The target is a heterokaryon incompatibility domain-containing protein from Sordariomycetes.

Target sequence: MRLLNIESGTLEEFADETLVSYAILSHRWEDDEVLFQDIAQPTAHLKKGWQKVENFCRVAQKEGFRYVWIDTCCIDKSSSAELSEAINSMYRWYQNADTCFAYLNDCSYEAVR

Starting nanobody, numbered sequentially along the chain: QVQLQESGGGLVQAGGSLRLSCAASGNTFGINIMGWYRQAPGKEREFVAGIYHGLTAYADSVKGRFTISRDNAKNTVYLQMNSLKPEDTAVYYCAAFDTVLREGYWGQGTQVTVSS

A model of the two together, with the target as the first chain:
């Protein structure tokens, strides 16, 4: 499982999701989302979806989280093996998250604990 | 609450095809993961195929033979099963997961029997 570190802005690998505390985002995919390939690029901030990612990280940090999961950022969809593992594992990742935040279209979030 | 209704199972000869359907009803707003599992006699339930925002995944044993798809307007997921083998004989279960409420749902299952 790959998680976004809120402080560093970098992606980190975890073999066992039960050993790490994280918040998870449930959202609709819209145009120009921040993708896995964008996270390390200096142009990530120019993506339309950047505001959603930044706001989610600030909300999660305020709740005390160091790590977040966002499907568009944390899955390398260009790897068919990783994508298959992610789809098969994703229900566990949602269940194990300490908090799920549902994105509302007005840049607000609803927490589901 | 979400209810799942499977259809399309039956008896088919080896090499044949079947198409399973699973219609989701109720509060389906957060249903972002859907899929198929199967359970053969004397075996544990195993993953067959899943779909998430149009992205698909398959068990190795069915890759190239089975295709999962979803019609979001109908809240219905399909499993097209081609080149069926006797070892595909099982009860096939539809599964759905609500990523907002973090709740899972199962259908009642539909029997698929592949004769040699």
């Amino acid at each position: 499982m790959r998680l976004l570190n809120i402080e560093s802005g970098t992606l980190e690998e975890f073999a066992d999701e039960t050993l790490v505390s994280y918040a998870i985002l449930s959202h609709r995919w819209e145009d120009d989302e921040v993708l896995f390939q964008d996270i390390a690029q200096p142009t990530a901030h120019l993506k339309k979806g950047w505001q959603k990612v930044e706001n989610f990280c600030r909300v999660a940090q305020k709740e005390g989280f160091r790590y977040v999961w966002i499907d568009t950022c944390c899955i390398d969809k260009s790897s068919s093996a990783e994508l298959s593992e992610a789809i098969n594992s994703m229900y566990r990742w949602y269940q194990n998250a300490d908090t799920c935040f549902a994105y509302l279209n007005d840049c607000s979030y609803e927490a589901v604990r | 609450q979400v209810q799942l209704q499977e259809s399309g199972g039956g008896l088919v000869q080896a090499g044949g095809s079947l198409r399973l359907s699973c219609a989701a009803s109720g509060n389906t707003f957060g249903i972002n993961i859907m899929g198929w599992y199967r359970q053969a006699p004397g075996k544990e339930r195993e993953f067959v195929a899943g779909i998430y925002h149009g992205l698909t995944a398959y068990a190795d044993s069915v890759k190239g033979r089975f295709t999962i798809s979803r019609d979001n307007a109908k809240n219905t997921v399909y499993l097209q099963m081609n080149s069926l083998k006797p070892e595909d004989t099982a009860v096939y279960y539809c599964a759905a997961f609500d990523t907002v409420l973090r709740e899972g749902y199962w259908g009642q299952g539909t029997q698929v029997t592949v004769s040699s």

All structures and effects on binding are computed estimates, and none has been tested by experiment.

## Step 1: A57G

Binder A57, in CDR2, rests against the target's helical S84 and I87. What does removing its methyl group do?

Result: A57G is superior by the score and becomes the incumbent. Glycine only grazes those residues, but new hydrogen bonds link the binder's Y58 backbone to target S84 and binder Y52 to target Y94. Losing the methyl may let the strand settle closer.

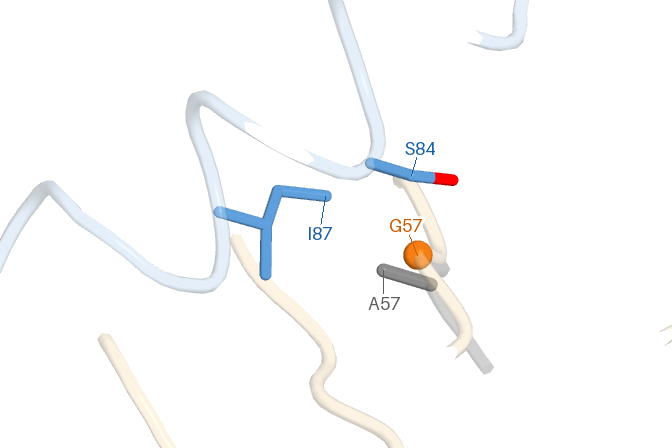
A57G beside target S84 and I87, with the old side chain gray, the new orange and target residues blue. Throughout, dashed lines are the polar contacts of just the one model drawn; only those that persist from model to model count as bonds in the text.

## Step 2: G57T

Binder G57 only brushes target S84 and I87. How does threonine compare?

Result: G57T is predicted to be very harmful. Threonine contacts both and hydrogen-bonds to S84, but the binder's Y58 backbone bond disappears. Close approach seems to matter more than side-chain contact here.

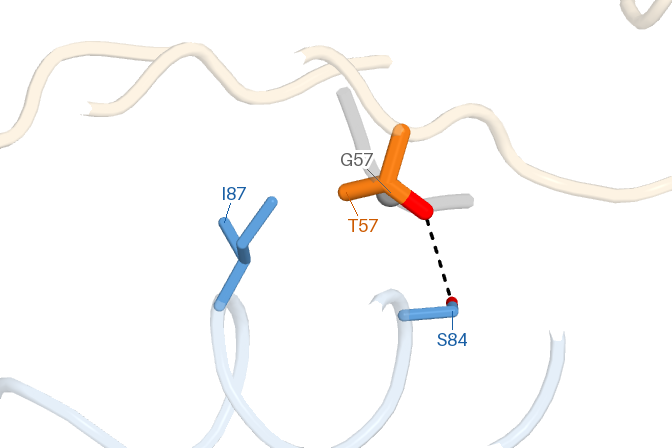
G57T beside target S84 and I87.

## Step 3: F97L

Binder F97, in CDR3, touches target Y91, Y94 and Q95. What happens with leucine?

Result: The variant is inferior by the score. Leucine keeps both tyrosine contacts but loses Q95, and binder Y52 loses its bond to target Y94. A flat ring probably covers this aromatic patch better.

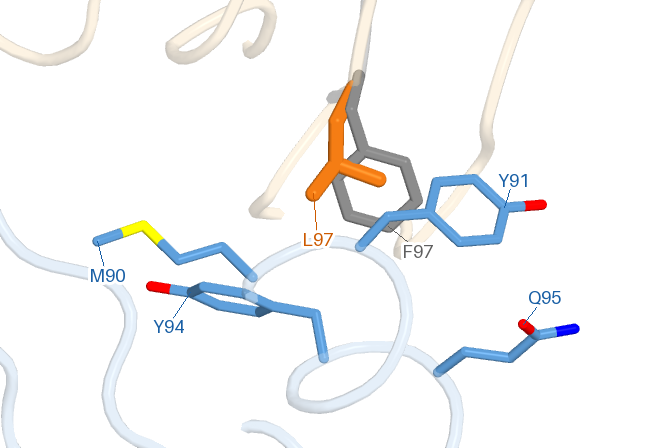
F97L among target M90, Y91, Y94 and Q95.

## Step 4: T56A, G57Y, R102K

Binder T56 skims target L83 and I87, and binder G57 skims S84 and I87. Binder R102, in CDR3, touches target Y94 and C100 and hydrogen-bonds to the backbone of Y94, A97 and V112. How do these substitutions fare together?

Result: They are predicted to be very harmful, and no reliable complex emerges. Crowding at 57 would fit the earlier steps but is not isolated here.

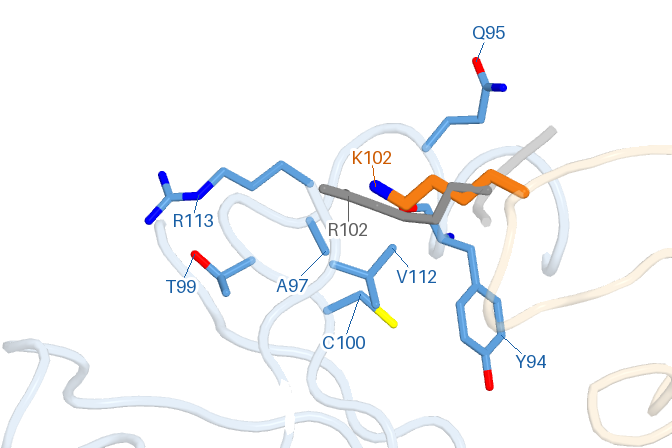
R102K near target Y94, A97, C100 and V112.

## Step 5: T99H, R102V, G104Q

In CDR3, T99 hydrogen-bonds to target S26 and touches Y94, R102 holds the target's backbone, and G104 has no steady partner. What follows from changing all three?

Result: The trio is predicted to be helpful and is carried forward. H99 bonds to target S26 through both backbone and side chain, and touches H27 and Y94. V102 meets target Y94, and Q104 reaches Y91. Broader coverage may outweigh the lost arginine bonds, though no single substitution can be credited.

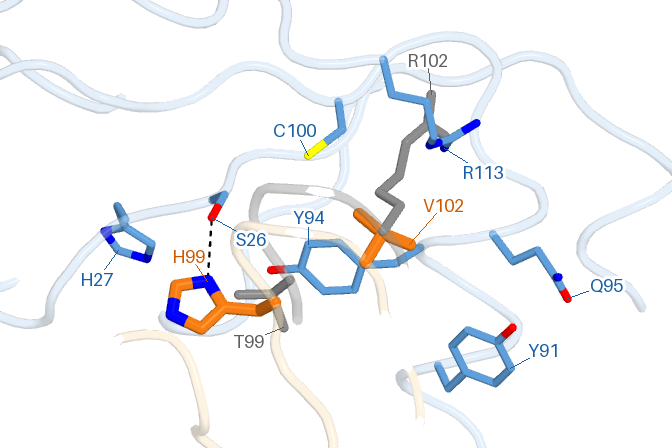
T99H and R102V near target S26, H27, Y94 and C100.

## Step 6: G50F

Binder G50, in CDR2, lies just within reach of target I87. What does a phenyl ring do here?

Result: By the score, G50F is far inferior. The ring reaches target L83 and I87, but framework F47 loses target I87 and N88, and framework Y37 loses its hydrogen bond to N88. The bulk probably pries the framework off the helix.

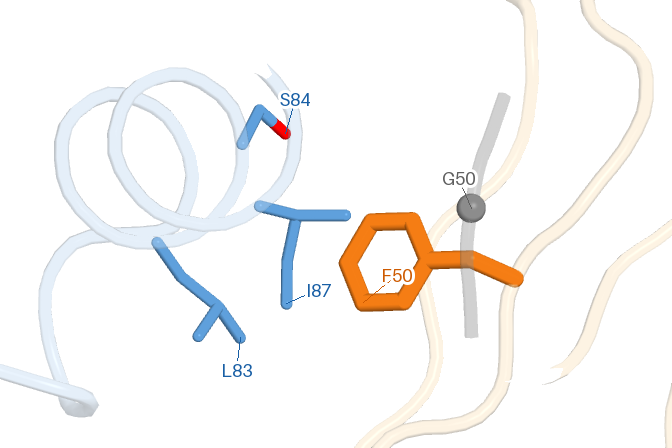
G50F beside target L83, S84 and I87.

## Step 7: Y52H, F97Y, H99V

Binder Y52, in CDR2, hydrogen-bonds to target D71 and touches W29, I87 and M90. Binder F97 covers target M90, Y91 and Y94, while H99 engages S26, H27 and Y94. How does this combination compare?

Result: It is predicted to be very harmful. H52 retains only target D71 and M90, Y97 only Y91, and V99 only Y94. All three sites lose contacts, so each may contribute.

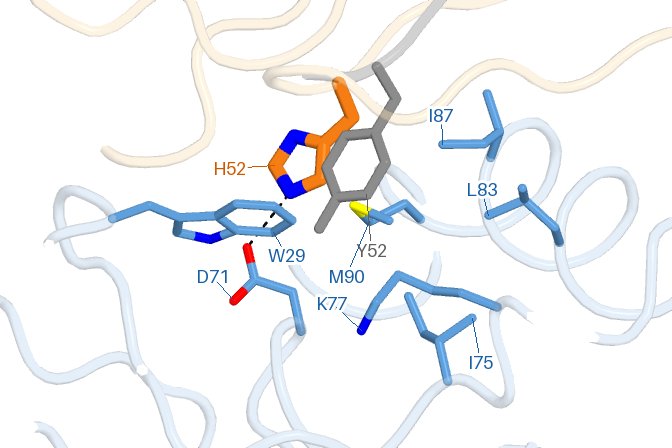
Y52H among target W29, D71, I87 and M90.

## Step 8: G50D, L55Y, V100D

Binder G50 grazes target I87, L55 in CDR2 lies against K77 and L83, and V100 in CDR3 brushes S26 and V112. What comes of two acids and a ring?

Result: The design is far inferior by the score, and its placement is uncertain. Burying a charge beside target I87 is one possible cause.

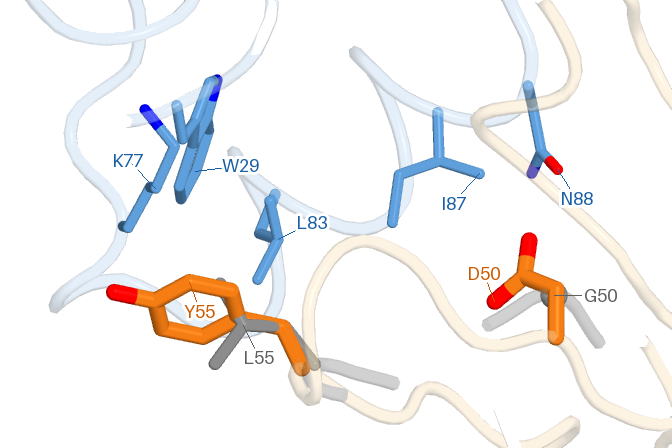
G50D and L55Y near target K77, L83 and I87.

## Step 9: H53G, H99T, Q104E

Binder H53, in CDR2, leans on target W29, H99 engages S26, H27 and Y94, and Q104 touches Y91. What is their joint replacement worth?

Result: It is predicted to be very harmful. G53 hardly reaches target W29, and T99 loses H27 and the side-chain bond to S26, although E104 keeps Y91. Binder F97 also loses target M90 and Y94, suggesting a broadly loosened fit.

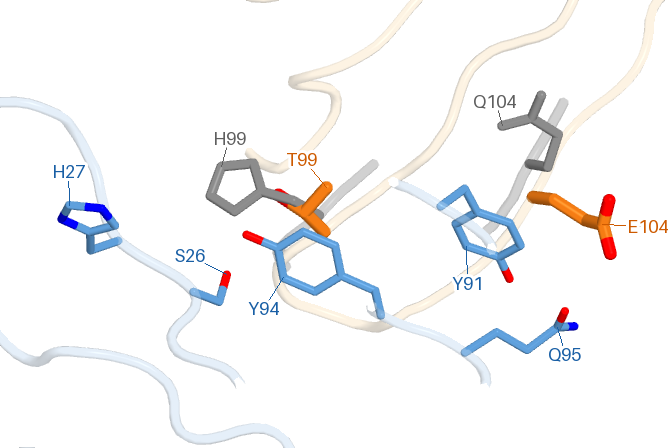
H99T and Q104E near target S26, H27, Y91 and Y94.

## Step 10: Y52R, H53M, L55Q

Binder Y52 spans target W29, D71, I87 and M90, with H53 against W29 and L55 against K77 and L83. How do three flexible side chains perform?

Result: They are far inferior by the score, yielding no dependable binding mode. Losing the tyrosine is a plausible but unproven cause.

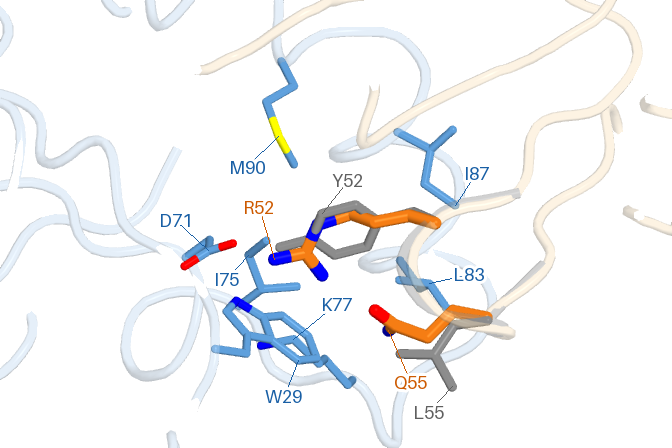
Y52R and L55Q laid onto the earlier design's pose, near target W29, D71, K77 and L83.

## Step 11: F97A

Binder F97 covers target M90, Y91 and Y94. What does trimming it to alanine do?

Result: F97A is predicted to be very harmful. Only a faint contact with target Y91 remains, while binder I33 loses M90 and H99 loses its side-chain bond to S26. The ring apparently fills this patch and supports nearby contacts.

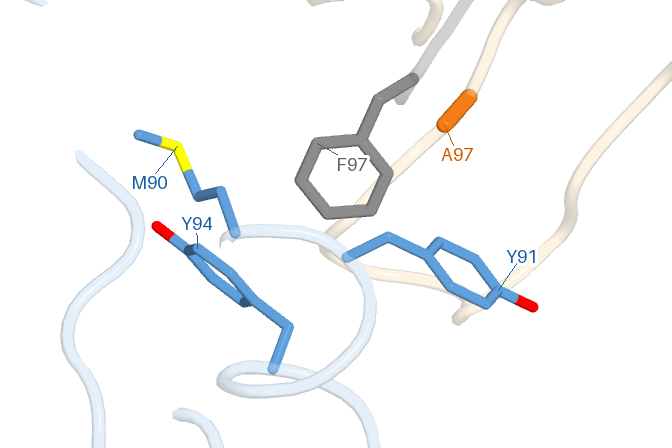
F97A beside target M90, Y91 and Y94.

## Step 12: Y52Q, L55W, Q104L

Binder Y52 bonds to target D71 amid W29, I87 and M90, L55 meets K77 and L83, and Q104 meets Y91. How does this set rank?

Result: It is far inferior by the score. The modeled complex is too uncertain for contacts to explain why.

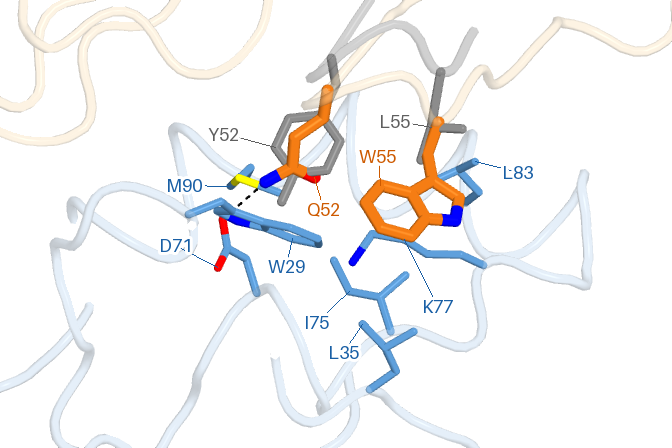
Y52Q and L55W near target W29, D71, K77 and L83.

## Step 13: Y52I, G57E, Q104Y

Binder Y52 holds target D71 and nearby nonpolar residues, G57 skirts S84 and I87, and Q104 touches Y91. What happens when these change together?

Result: The set is predicted to be very harmful, with no trustworthy pose. Isoleucine cannot donate the tyrosine's hydrogen bond and glutamate may crowd the helix, but their effects cannot be separated.

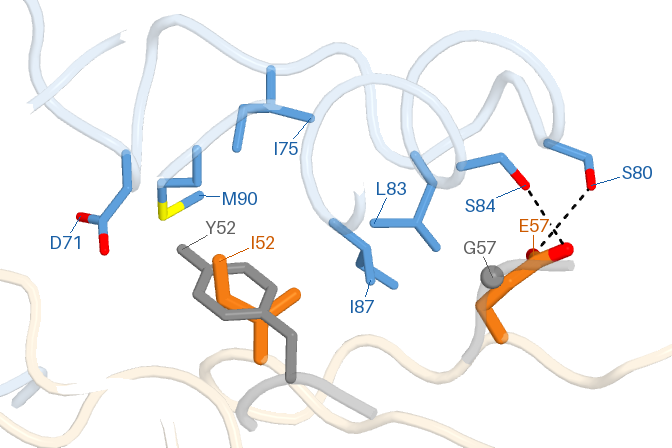
Y52I and G57E near target D71, S84, I87 and M90.

## Step 14: T56V

Binder T56, in CDR2, lightly contacts target L83 and I87. What does exchanging its hydroxyl for a methyl do?

Result: T56V is predicted to be harmless but offers no clear gain, so the incumbent stays. Valine makes the same faint contacts, suggesting that the hydroxyl contributes little.

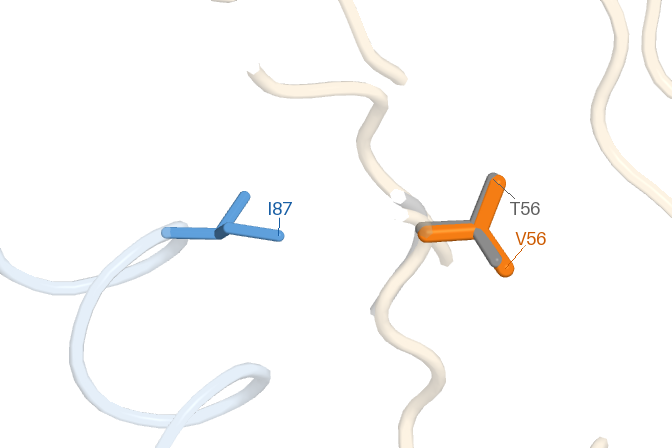
T56V beside target I87.

## Step 15: G50R

Binder G50 grazes target I87. How does arginine fare there?

Result: G50R is far inferior by the score and cannot be placed reliably on the target. Together with the phenylalanine and aspartate variants, this suggests little room at 50.

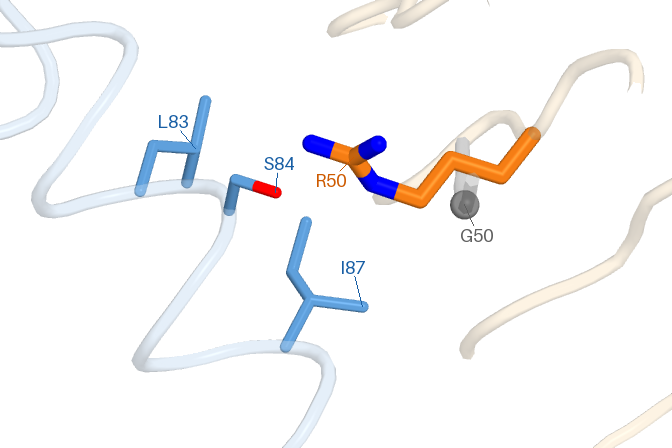
G50R near target L83, S84 and I87.

## Step 16: H53D, L55E, Y58W

Binder H53 touches target W29, L55 meets K77 and L83, and the backbone of Y58 bonds to S84. What do these CDR2 substitutions do together?

Result: The variant is superior by the score and becomes the incumbent. D53 keeps target W29 and forms a salt bridge with K77, E55 keeps L83, and W58 preserves the backbone bond. Binder N32 and Y52 gain hydrogen bonds at target D71, although H99 loses its side-chain bond to S26. Charge pairing may help, but no substitution is tested alone.

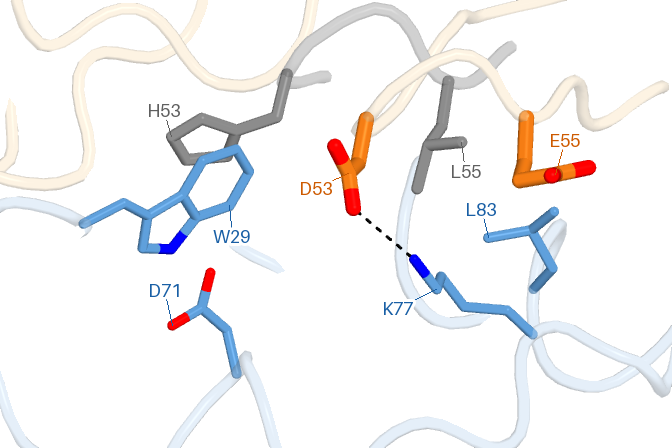
H53D and L55E near target W29, D71, K77 and L83.

## What the predictions favor

The best design, from step 16, carries H53D, L55E, A57G, Y58W, T99H, R102V and G104Q. It is far superior to the start by the score, and its interface is modeled with confidence.

Final sequence: QVQLQESGGGLVQAGGSLRLSCAASGNTFGINIMGWYRQAPGKEREFVAGIYDGETGWADSVKGRFTISRDNAKNTVYLQMNSLKPEDTAVYYCAAFDHVLVEQYWGQGTQVTVSS

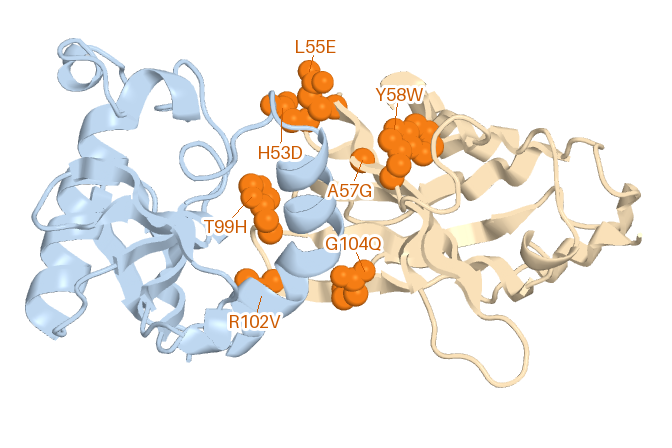
The final complex, with the target pale blue, the binder pale orange and side chains that differ from the start as orange spheres.

The predictions favor glycine at binder positions 50 and 57, apparently letting the target helix bearing S84, I87 and N88 approach the framework and the backbone at 58. Phenylalanine at 97 suits target M90, Y91 and Y94. Tyrosine at 52 combines nonpolar contact with hydrogen bonding to target D71, and every variant replacing it is far inferior, though each carries other substitutions.

Also supported only in combination are acids at binder 53 and 55 near target K77, histidine at 99 beside target S26 and H27, and valine at 102 and glutamine at 104 against the target's tyrosines. Binder position 56 accepts threonine or valine. The predictions argue against adding bulk at 50 or 57, shrinking 97, or gaining local contacts at the expense of neighboring hydrogen bonds.